An arginine on a helix of the target, a bacterial BrnT family toxin, sits among acidic side chains and beside an exposed strand. The binder is a nanobody, numbered sequentially like the target rather than by an antibody scheme. Every structure and every change in binding here is computed, not measured.

Target: MFEWDSKKADSNEAKHGVSFEEASRAFFDPGGLDGEDLAHSLKEERRYRLAQSVAGNLLVIVYTIRSRGHEKTIRLISARPANHKEKTRYQDAED

Starting nanobody: QVQLQESGGGLVQAGGSLRLSCAASGRTEHISIMGWYRQAPGKERELVATITIGGITNYADSVRGRFTIARDNAKNTVYLQMNSLNPEDTAVYYCNAKDNDPGLSYILVYWGQGTQVTVSS

Folding the sequences together gives this model.
Amino acid sequence: MFEWDSKKADSNEAKHGVSFEEASRAFFDPGGLDGEDLAHSLKEERRYRLAQSVAGNLLVIVYTIRSRGHEKTIRLISARPANHKEKTRYQDAED
Amino acid sequence: QVQLQESGGGLVQAGGSLRLSCAASGRTEHISIMGWYRQAPGKERELVATITIGGITNYADSVRGRFTIARDNAKNTVYLQMNSLNPEDTAVYYCNAKDNDPGLSYILVYWGQGTQVTVSS
């Protein structure tokens, strides 16, 4: 279901304090919001998820989807705590 | 939170017409693009048509000239008029909305639950 580069996961945790294991659990938040890149880059289809982890931390997760036949895998690229504007938007979506 | 509600799907004979509607509700003030995608069994979801808040349209080549997308900004509703339908148009049609909230550095994306369109020969 989920995959990631272990070196990127280590550096992301060192920088942001968020493990990719915690980030992966935010994909089960039914109130999570899904997004896409503002830039029209064709190099990679990057997606965004604004969602709570099981620990209750609101995260912004950047990921891609890889398809192999009828199976889809979520590849995590980065994860960080949400900023103030993102927290406000998440709260409004729940209300 | 934006909810999308599709309607207007059904069974129609080849050569016939259908009109799909999709109403957006909730936090709709930043919706910039609405559109329709479709997915036939065993196939990948594909773009059908999009329309911006300013009325700029884009169509897939396979539907150009047969389908027309229109938008009522006051009702936050998008319509897809589908004419000259053929069996290859059979699919679940999904409404899509893109929310360009200026407070975010990415675009939020919403999907409807889908409405079935079946074109019999």
């Amino acid at each position: 279901m989920f995959e990631w580069d272990s070196k990127k996961a280590d550096s992301n945790e060192a920088k942001h304090g968020v493990s990719f294991e915690e980030a992966s659990r935010a994909f089960f938040d039914p109130g999570g919001l899904d997004g896409e890149d503002l830039a029209h880059s064709l190099k990679e289809e990057r997606r965004y998820r604004l969602a709570q982890s099981v620990a209750g931390n609101l995260l912004v997760i950047v990921y891609t989807i890889r398809s192999r036949g009828h199976e889809k895998t979520i590849r995590l690229i980065s994860a960080r705590p949400a900023n103030h504007k993102e927290k406000t938007r998440y709260q409004d979506a729940e209300d | 939170q934006v909810q999308l509600q599709e309607s207007g799907g059904g069974l129609v004979q080849a050569g016939g017409s259908l009109r799909l509607s999709c109403a957006a509700s909730g936090r709709t003030e930043h919706i910039s693009i609405m559109g329709w995608y479709r997915q036939a069994p065993g196939k990948e979801r594909e773009l059908v048509a999009t329309i911006t808040i300013g009325g700029i349209t884009n169509y897939a080549d396979s539907v150009r000239g047969r389908f027309t997308i229109a938008r009522d900004n006051a009702k936050n509703t998008v319509y897809l008029q589908m004419n000259s339908l053929n069996p290859e148009d059979t699919a679940v049609y999904y409404c899509n909305a893109k929310d360009n909230d200026p407070g975010l550095s990415y675009i939020l994306v919403y999907w409807g639950q889908g409405t079935q369109v079946t074109v019999s020969s």

That arginine is the target's Arg89, which forms salt bridges with Asp99 and Asp101 in the binder's CDR3 loop. Further along, the backbones of binder Ile107 and Val109 pair with the strand at target Glu36 and Asp34.

## Variant 1

Q: Do D99W, G103N and L104G, all in CDR3, undermine what the starting design does well?

A: Yes, predicted binding falls sharply, and no reliable pose emerges. Binder Asp99 bridged to target Arg89, Leu104 rested against target Glu86, and Gly103 grazed target Lys85. Losing both a charge and a packing side chain may explain it.

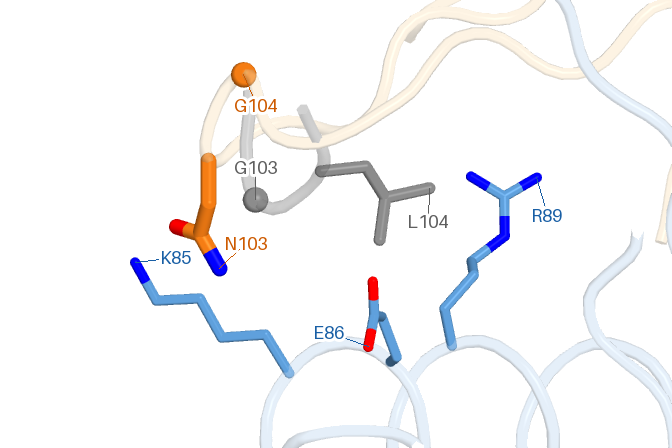
L104G and G103N laid onto the earlier pose near Lys85, Glu86 and Arg89, with old side chains gray, new ones orange and target residues blue. Dashes in these pictures mark polar contacts in a single prediction; the description keeps to bonds found in a majority of the models.

## Variant 2

Q: Are D101N, G103W and L104R likely to make the binder stickier?

A: No, likely far less sticky, and the model cannot place it confidently. Asn101 lacks the charge that paired with target Arg89, while bulky Trp103 and positive Arg104 might fit poorly beside that helix.

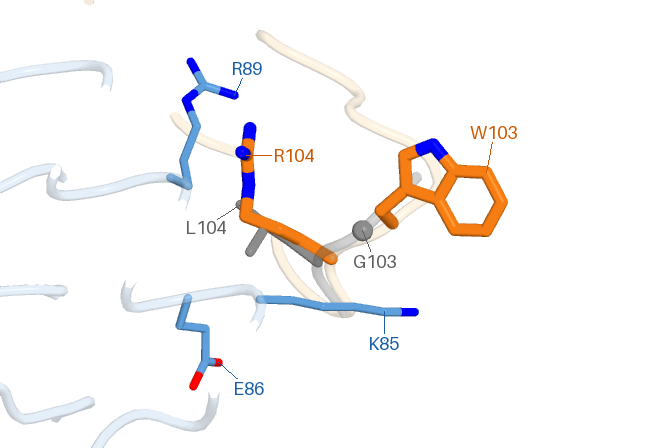
L104R and G103W laid onto the earlier pose near target Lys85, Glu86 and Arg89.

## Variant 3

Q: Hypothetically, would D99W, L104F and V109A make binding worse or better?

A: Far worse, by prediction, with no dependable pose. The Asp99 charge goes, Leu104 grows into a ring, and alanine trims the valine that covered target Gly35 and Glu36. Any of these could contribute.

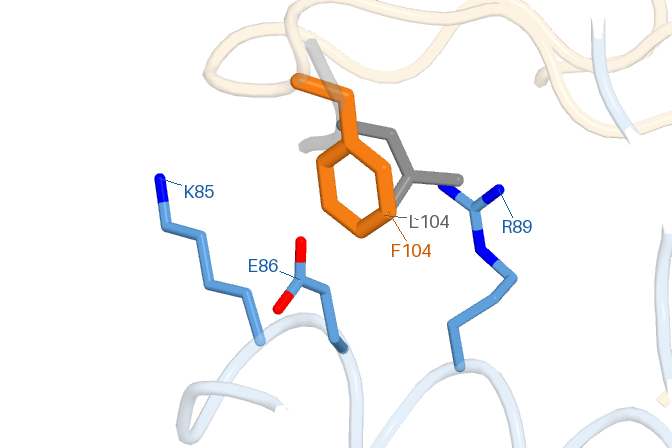
L104F near target Lys85, Glu86 and Arg89.

## Variant 4

Q: Do N100D, Y106F and I107R undermine the starting design?

A: No, they are predicted to build on it, and all three carry forward. Arg107 keeps the backbone bond to target Glu36 and trades packing on target Leu38 for a salt bridge to Glu36, a plausible gain on this acidic strand. Phe106 loses tyrosine's hydrogen bond to target Glu86 but still meets Tyr48 and Val60. Position 100 only brushes Leu38 either way.

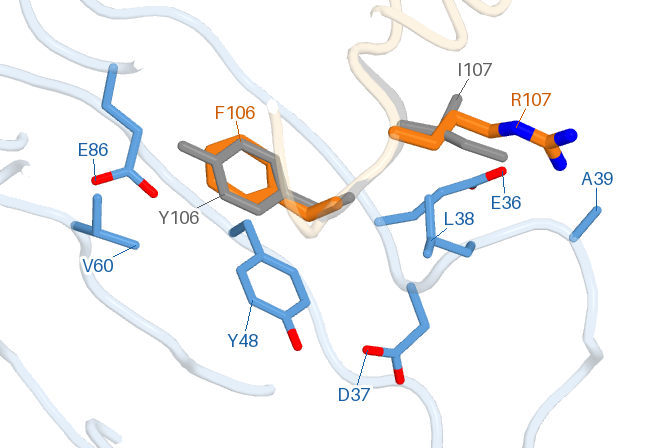
Y106F and I107R with target Glu36, Leu38, Tyr48, Val60 and Glu86.

## Variant 5

Q: Are D99Y, D101Y and R107T likely to make the best design so far stickier?

A: No, likely much less sticky. Three salt bridges vanish, two to target Arg89 and one to Glu36, and binder Gln1 loses contacts too. Tyr101 leans on Arg89 and hydrogen-bonds to target Asp92, apparently too little compensation.

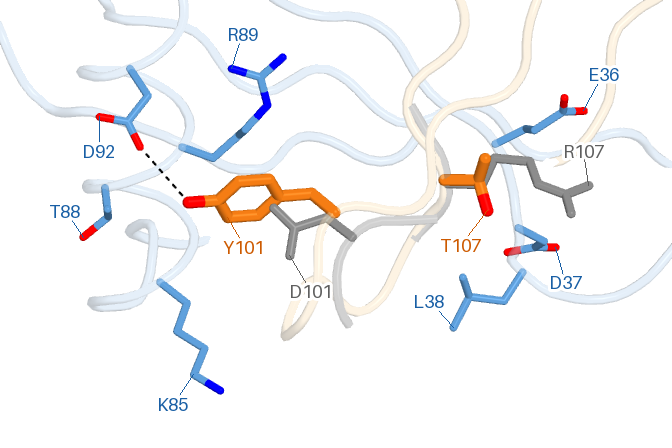
R107T and D101Y with target Glu36, Arg89 and Asp92.

## Variant 6

Q: Would D99T, G103L and L104A make binding worse or better?

A: Much worse, in the model, which finds no convincing pose. Threonine cannot replace aspartate's charge, and alanine has little of the surface that Leu104 laid against target Glu86 and Arg89.

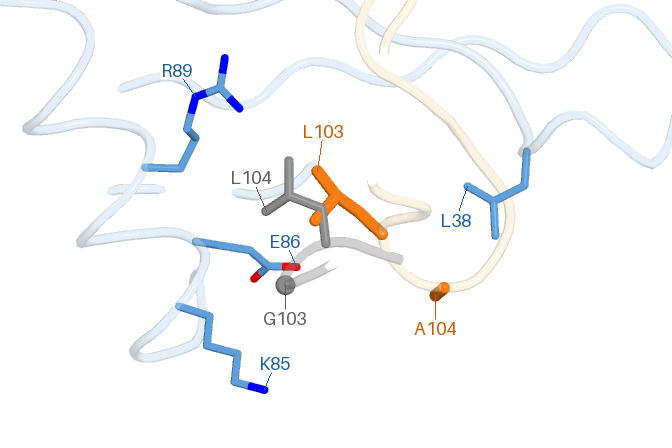
L104A and G103L laid onto the earlier pose near target Lys85, Glu86 and Arg89.

## Variant 7

Q: Do R27Y in CDR1, G103R and Y110F undermine the best design so far?

A: No, predicted binding improves, and all three are kept. Where glycine hardly reached the helix, Arg103 lies against target Lys85 and Arg89, hydrogen-bonds to Thr88 and bridges to Asp92, despite the positive charge nearby. Tyr27 gives up its predecessor's bridge to Asp92 but packs on both Asp92 and Arg89. Phe110 exchanges a hydrogen bond to Arg89 for nonpolar contact with target Leu33. The credit cannot be divided among them.

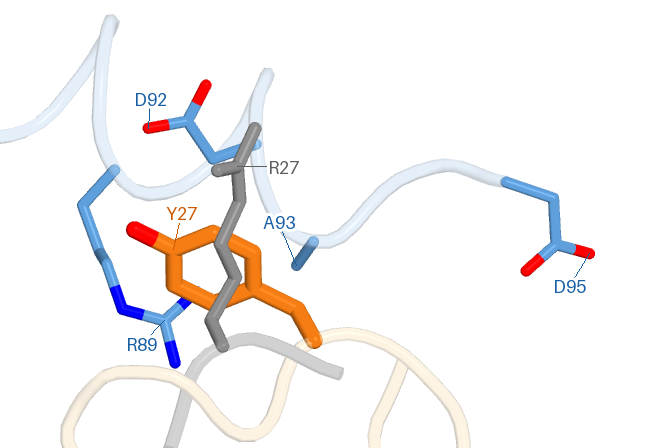
R27Y with target Arg89, Asp92 and Ala93.

## Variant 8

Q: Are E29F, I53R and S105P likely to make the binder stickier?

A: No, likely about unchanged, so none is adopted here. Binder positions 29 in CDR1 and 53 in CDR2 make no lasting target contact before or after. Ser105 skimmed target Leu38; Pro105 settles against Glu86, with no evident net benefit.

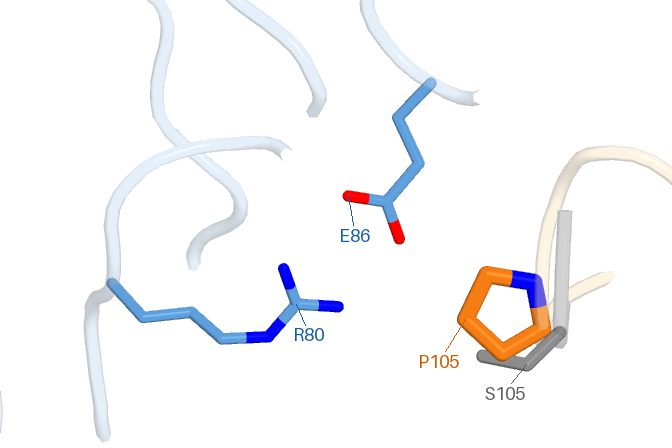
S105P near target Arg80 and Glu86.

## Variant 9

Q: Hypothetically, would D101Q, F106V and L108M make binding worse or better?

A: Far worse, as computed, with no trustworthy pose. Glutamine removes a charge facing target Arg89, valine may not reach target Tyr48 as the ring did, and flexible methionine replaces the leucine against target Leu33.

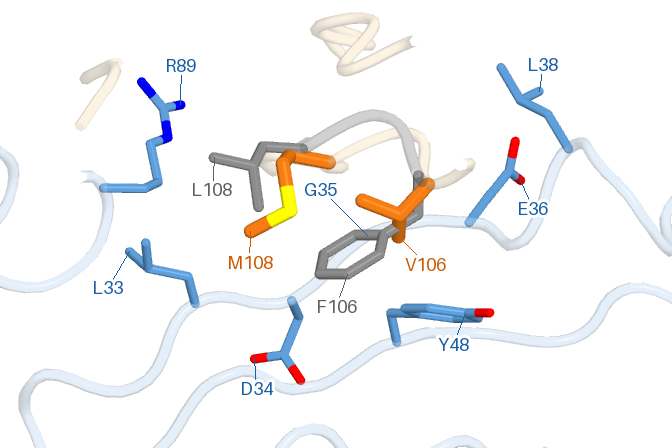
L108M and F106V near target Leu33, Tyr48 and Arg89.

## Variant 10

Q: Do Y27N, L108A and F110I undermine the best design so far?

A: Yes, predicted binding weakens. Binder positions 108 and 110 both let go of target Leu33, and Asn27 merely grazes Asp92 where tyrosine covered it and Arg89. Smaller side chains seem to leave these surfaces bare, despite some new contacts elsewhere.

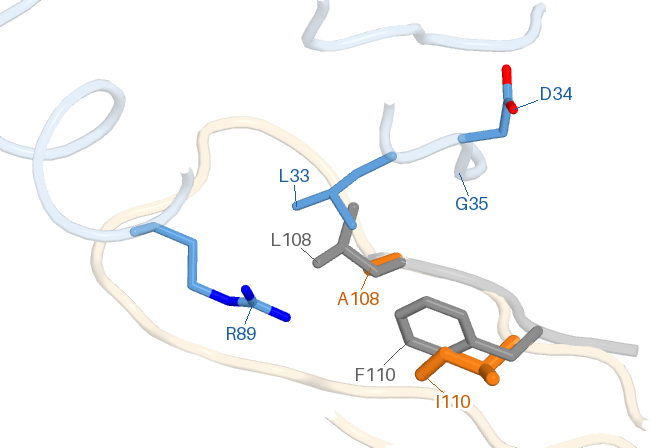
L108A and F110I near target Leu33, Asp34 and Gly35.

## Variant 11

Q: Are D99G, D101E and F110R likely to make the binder stickier?

A: No, likely far less sticky, and its placement is uncertain. Glu101 preserves a negative charge for target Arg89, but Gly99 removes the other, and Arg110 puts a positive charge where a ring met greasy target Leu33. Glutamate's own effect remains unknown.

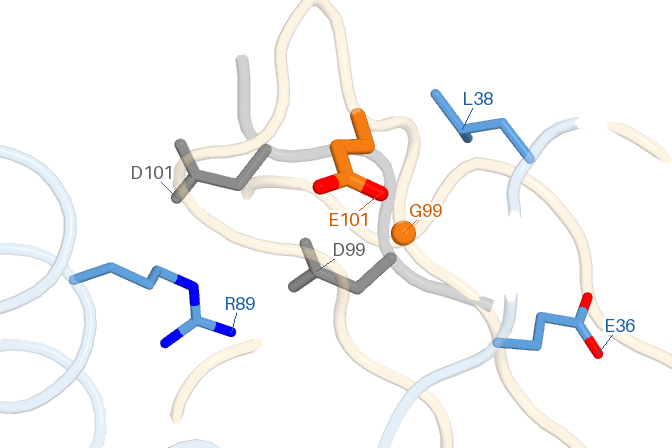
D101E and D99G laid onto the earlier pose near target Glu36, Leu38 and Arg89.

## Variant 12

Q: Would D101Y, S105Y and V109H make binding worse or better?

A: Much worse, the model predicts. Tyr101 again swaps a salt bridge with target Arg89 for a hydrogen bond to Asp92, while binder Arg103 loses its hold on Thr88 and Arg89. Tyr105 makes only glancing contacts, and His109 keeps the strand pairing but leaves target Glu36. A weaker grip on the helix is a plausible cause.

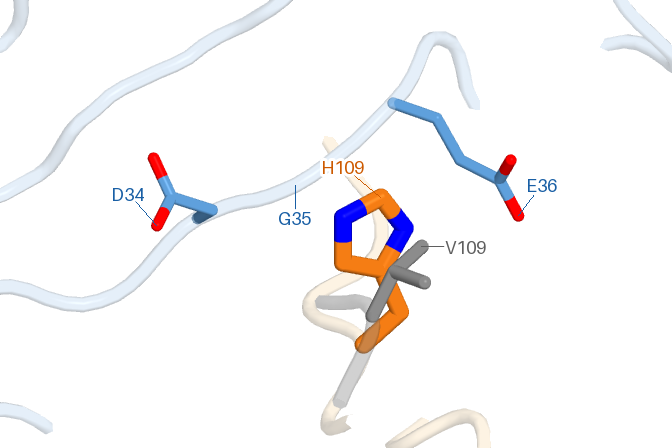
V109H with target Asp34, Gly35 and Glu36.

## Variant 13

Q: Do E29F, H30S and S105P undermine the best design so far?

A: No, they build on it in the prediction, and all carry forward. Pro105 again meets target Glu86, binder Phe106 gains contact with target Gly35, and Phe29 just reaches Arg89. This differs from variant 8 only in having H30S instead of I53R. Neither position holds a steady target contact, so the contacts do not explain the difference.

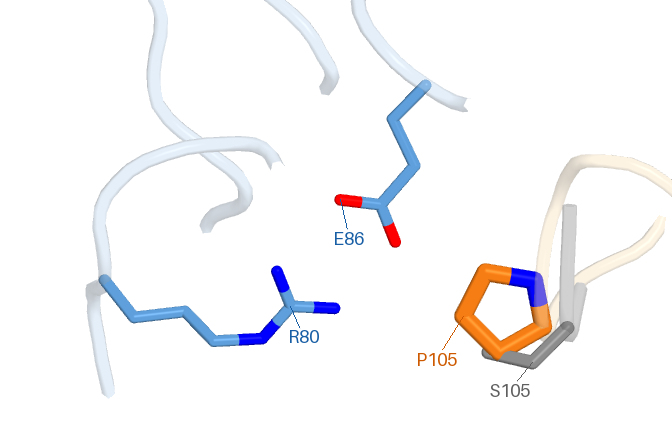
S105P beside target Arg80 and Glu86.

## Variant 14

Q: Are Y27R, R103D and P105N likely to make the binder stickier?

A: No, likely much less sticky. Asp103 retains only contact with target Lys85, dropping the bonds to Thr88 and Asp92. Arg27 bridges to Asp92 but brings like charge near target Arg89, and Asn105 leaves Glu86. Binder Phe110 also slips off target Leu33.

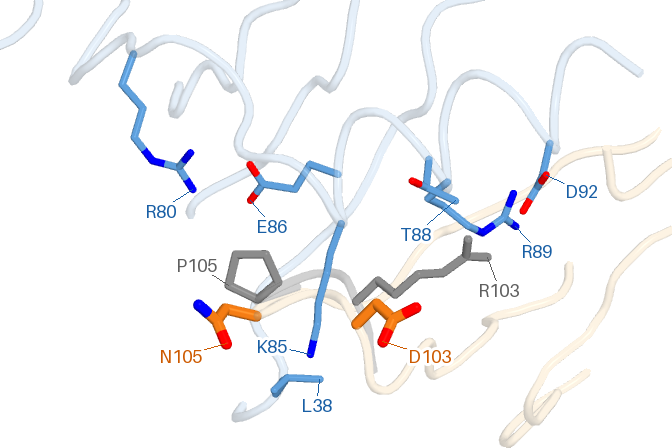
R103D and P105N with target Lys85, Glu86, Thr88 and Asp92.

## Variant 15

Q: Hypothetically, would Y27F, D101G and L104V make binding worse or better?

A: Far worse by prediction, without a credible pose. All three original side chains touched target Arg89. Phenylalanine keeps the ring, so the lost Asp101 charge and shortened Leu104 are likelier suspects.

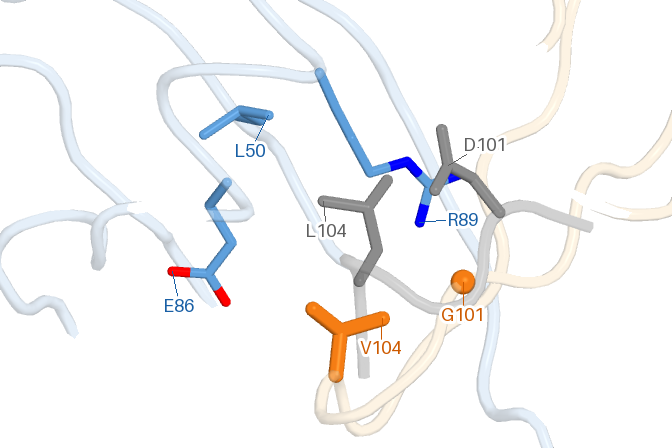
L104V and D101G near target Leu50, Glu86 and Arg89.

## Variant 16

Q: Do R103E, L104W and F106W undermine the best design so far?

A: Yes, predicted binding drops steeply. Both tryptophans add contacts, with Trp106 reaching target Leu50, Val60 and Glu86. But Glu103 bridges to target Lys85 in place of Asp92, and binder Tyr27 and Phe110 lose their packing. Extra contact in one place apparently cannot repay these losses.

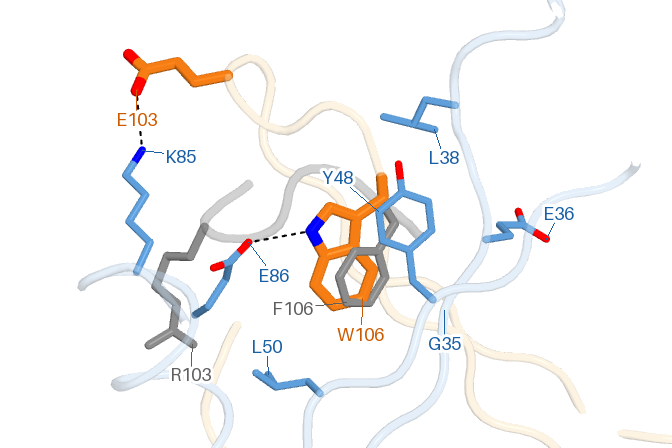
F106W and R103E with target Tyr48, Leu50, Lys85 and Glu86.

## Variant 17

Q: Are R103D, R107V and F110Y likely to make the binder stickier?

A: No, likely far less sticky. Asp103 pairs with target Lys85 but abandons Thr88, Arg89 and Asp92. Val107 keeps its backbone bond while its packing shifts from target Glu36 to Leu38, and Tyr110 trades target Leu33 for a hydrogen bond to Arg89. Every variant with an acid at 103 fares badly, suggesting that Lys85 alone is a poor anchor.

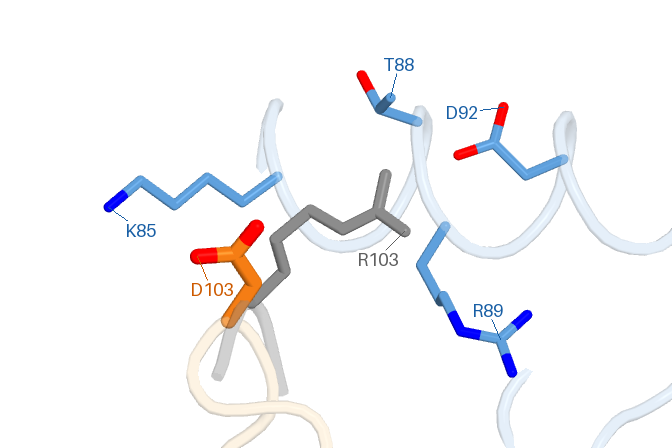
R103D with target Lys85, Thr88, Arg89 and Asp92.

## What the target wants

The best design overall is variant 13, which also inherits the substitutions of variants 4 and 7. It has a confidently modelled interface and is predicted to bind far better than the start.

Final nanobody: QVQLQESGGGLVQAGGSLRLSCAASGYTFSISIMGWYRQAPGKERELVATITIGGITNYADSVRGRFTIARDNAKNTVYLQMNSLNPEDTAVYYCNAKDDDPRLPFRLVFWGQGTQVTVSS

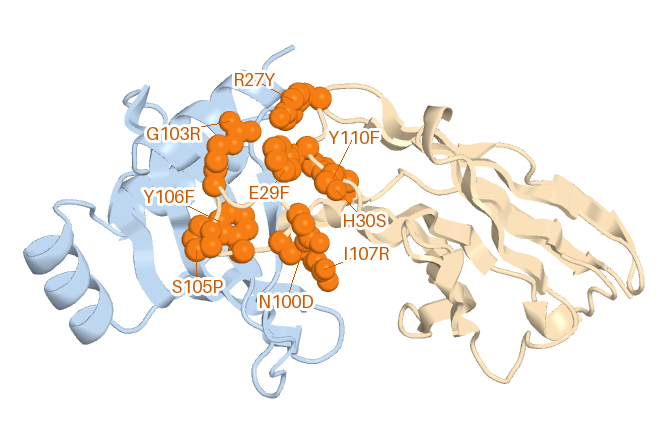
The final complex, with the target pale blue, the binder pale orange and side chains that differ from the start as orange spheres.

The predictions favor surrounding target Arg89 with binder aspartates at 99 and 101, tyrosine at 27 and leucine at 104. They favor a long, positive side chain at 103 that reaches target Thr88 and Asp92, with Pro105 against target Glu86.

Along the strand, they favor backbone pairing through binder 107 and 109, with Lys98 and Arg107 beside target Glu36. Nonpolar side chains suit the rest: Phe106 against target Tyr48, and Leu108 and Phe110 against target Leu33.

The predictions disfavor replacing either aspartate or Leu104, placing an acid at 103, and uncovering target Leu33. Because substitutions always come in threes, these preferences are inferred from combinations rather than established one residue at a time.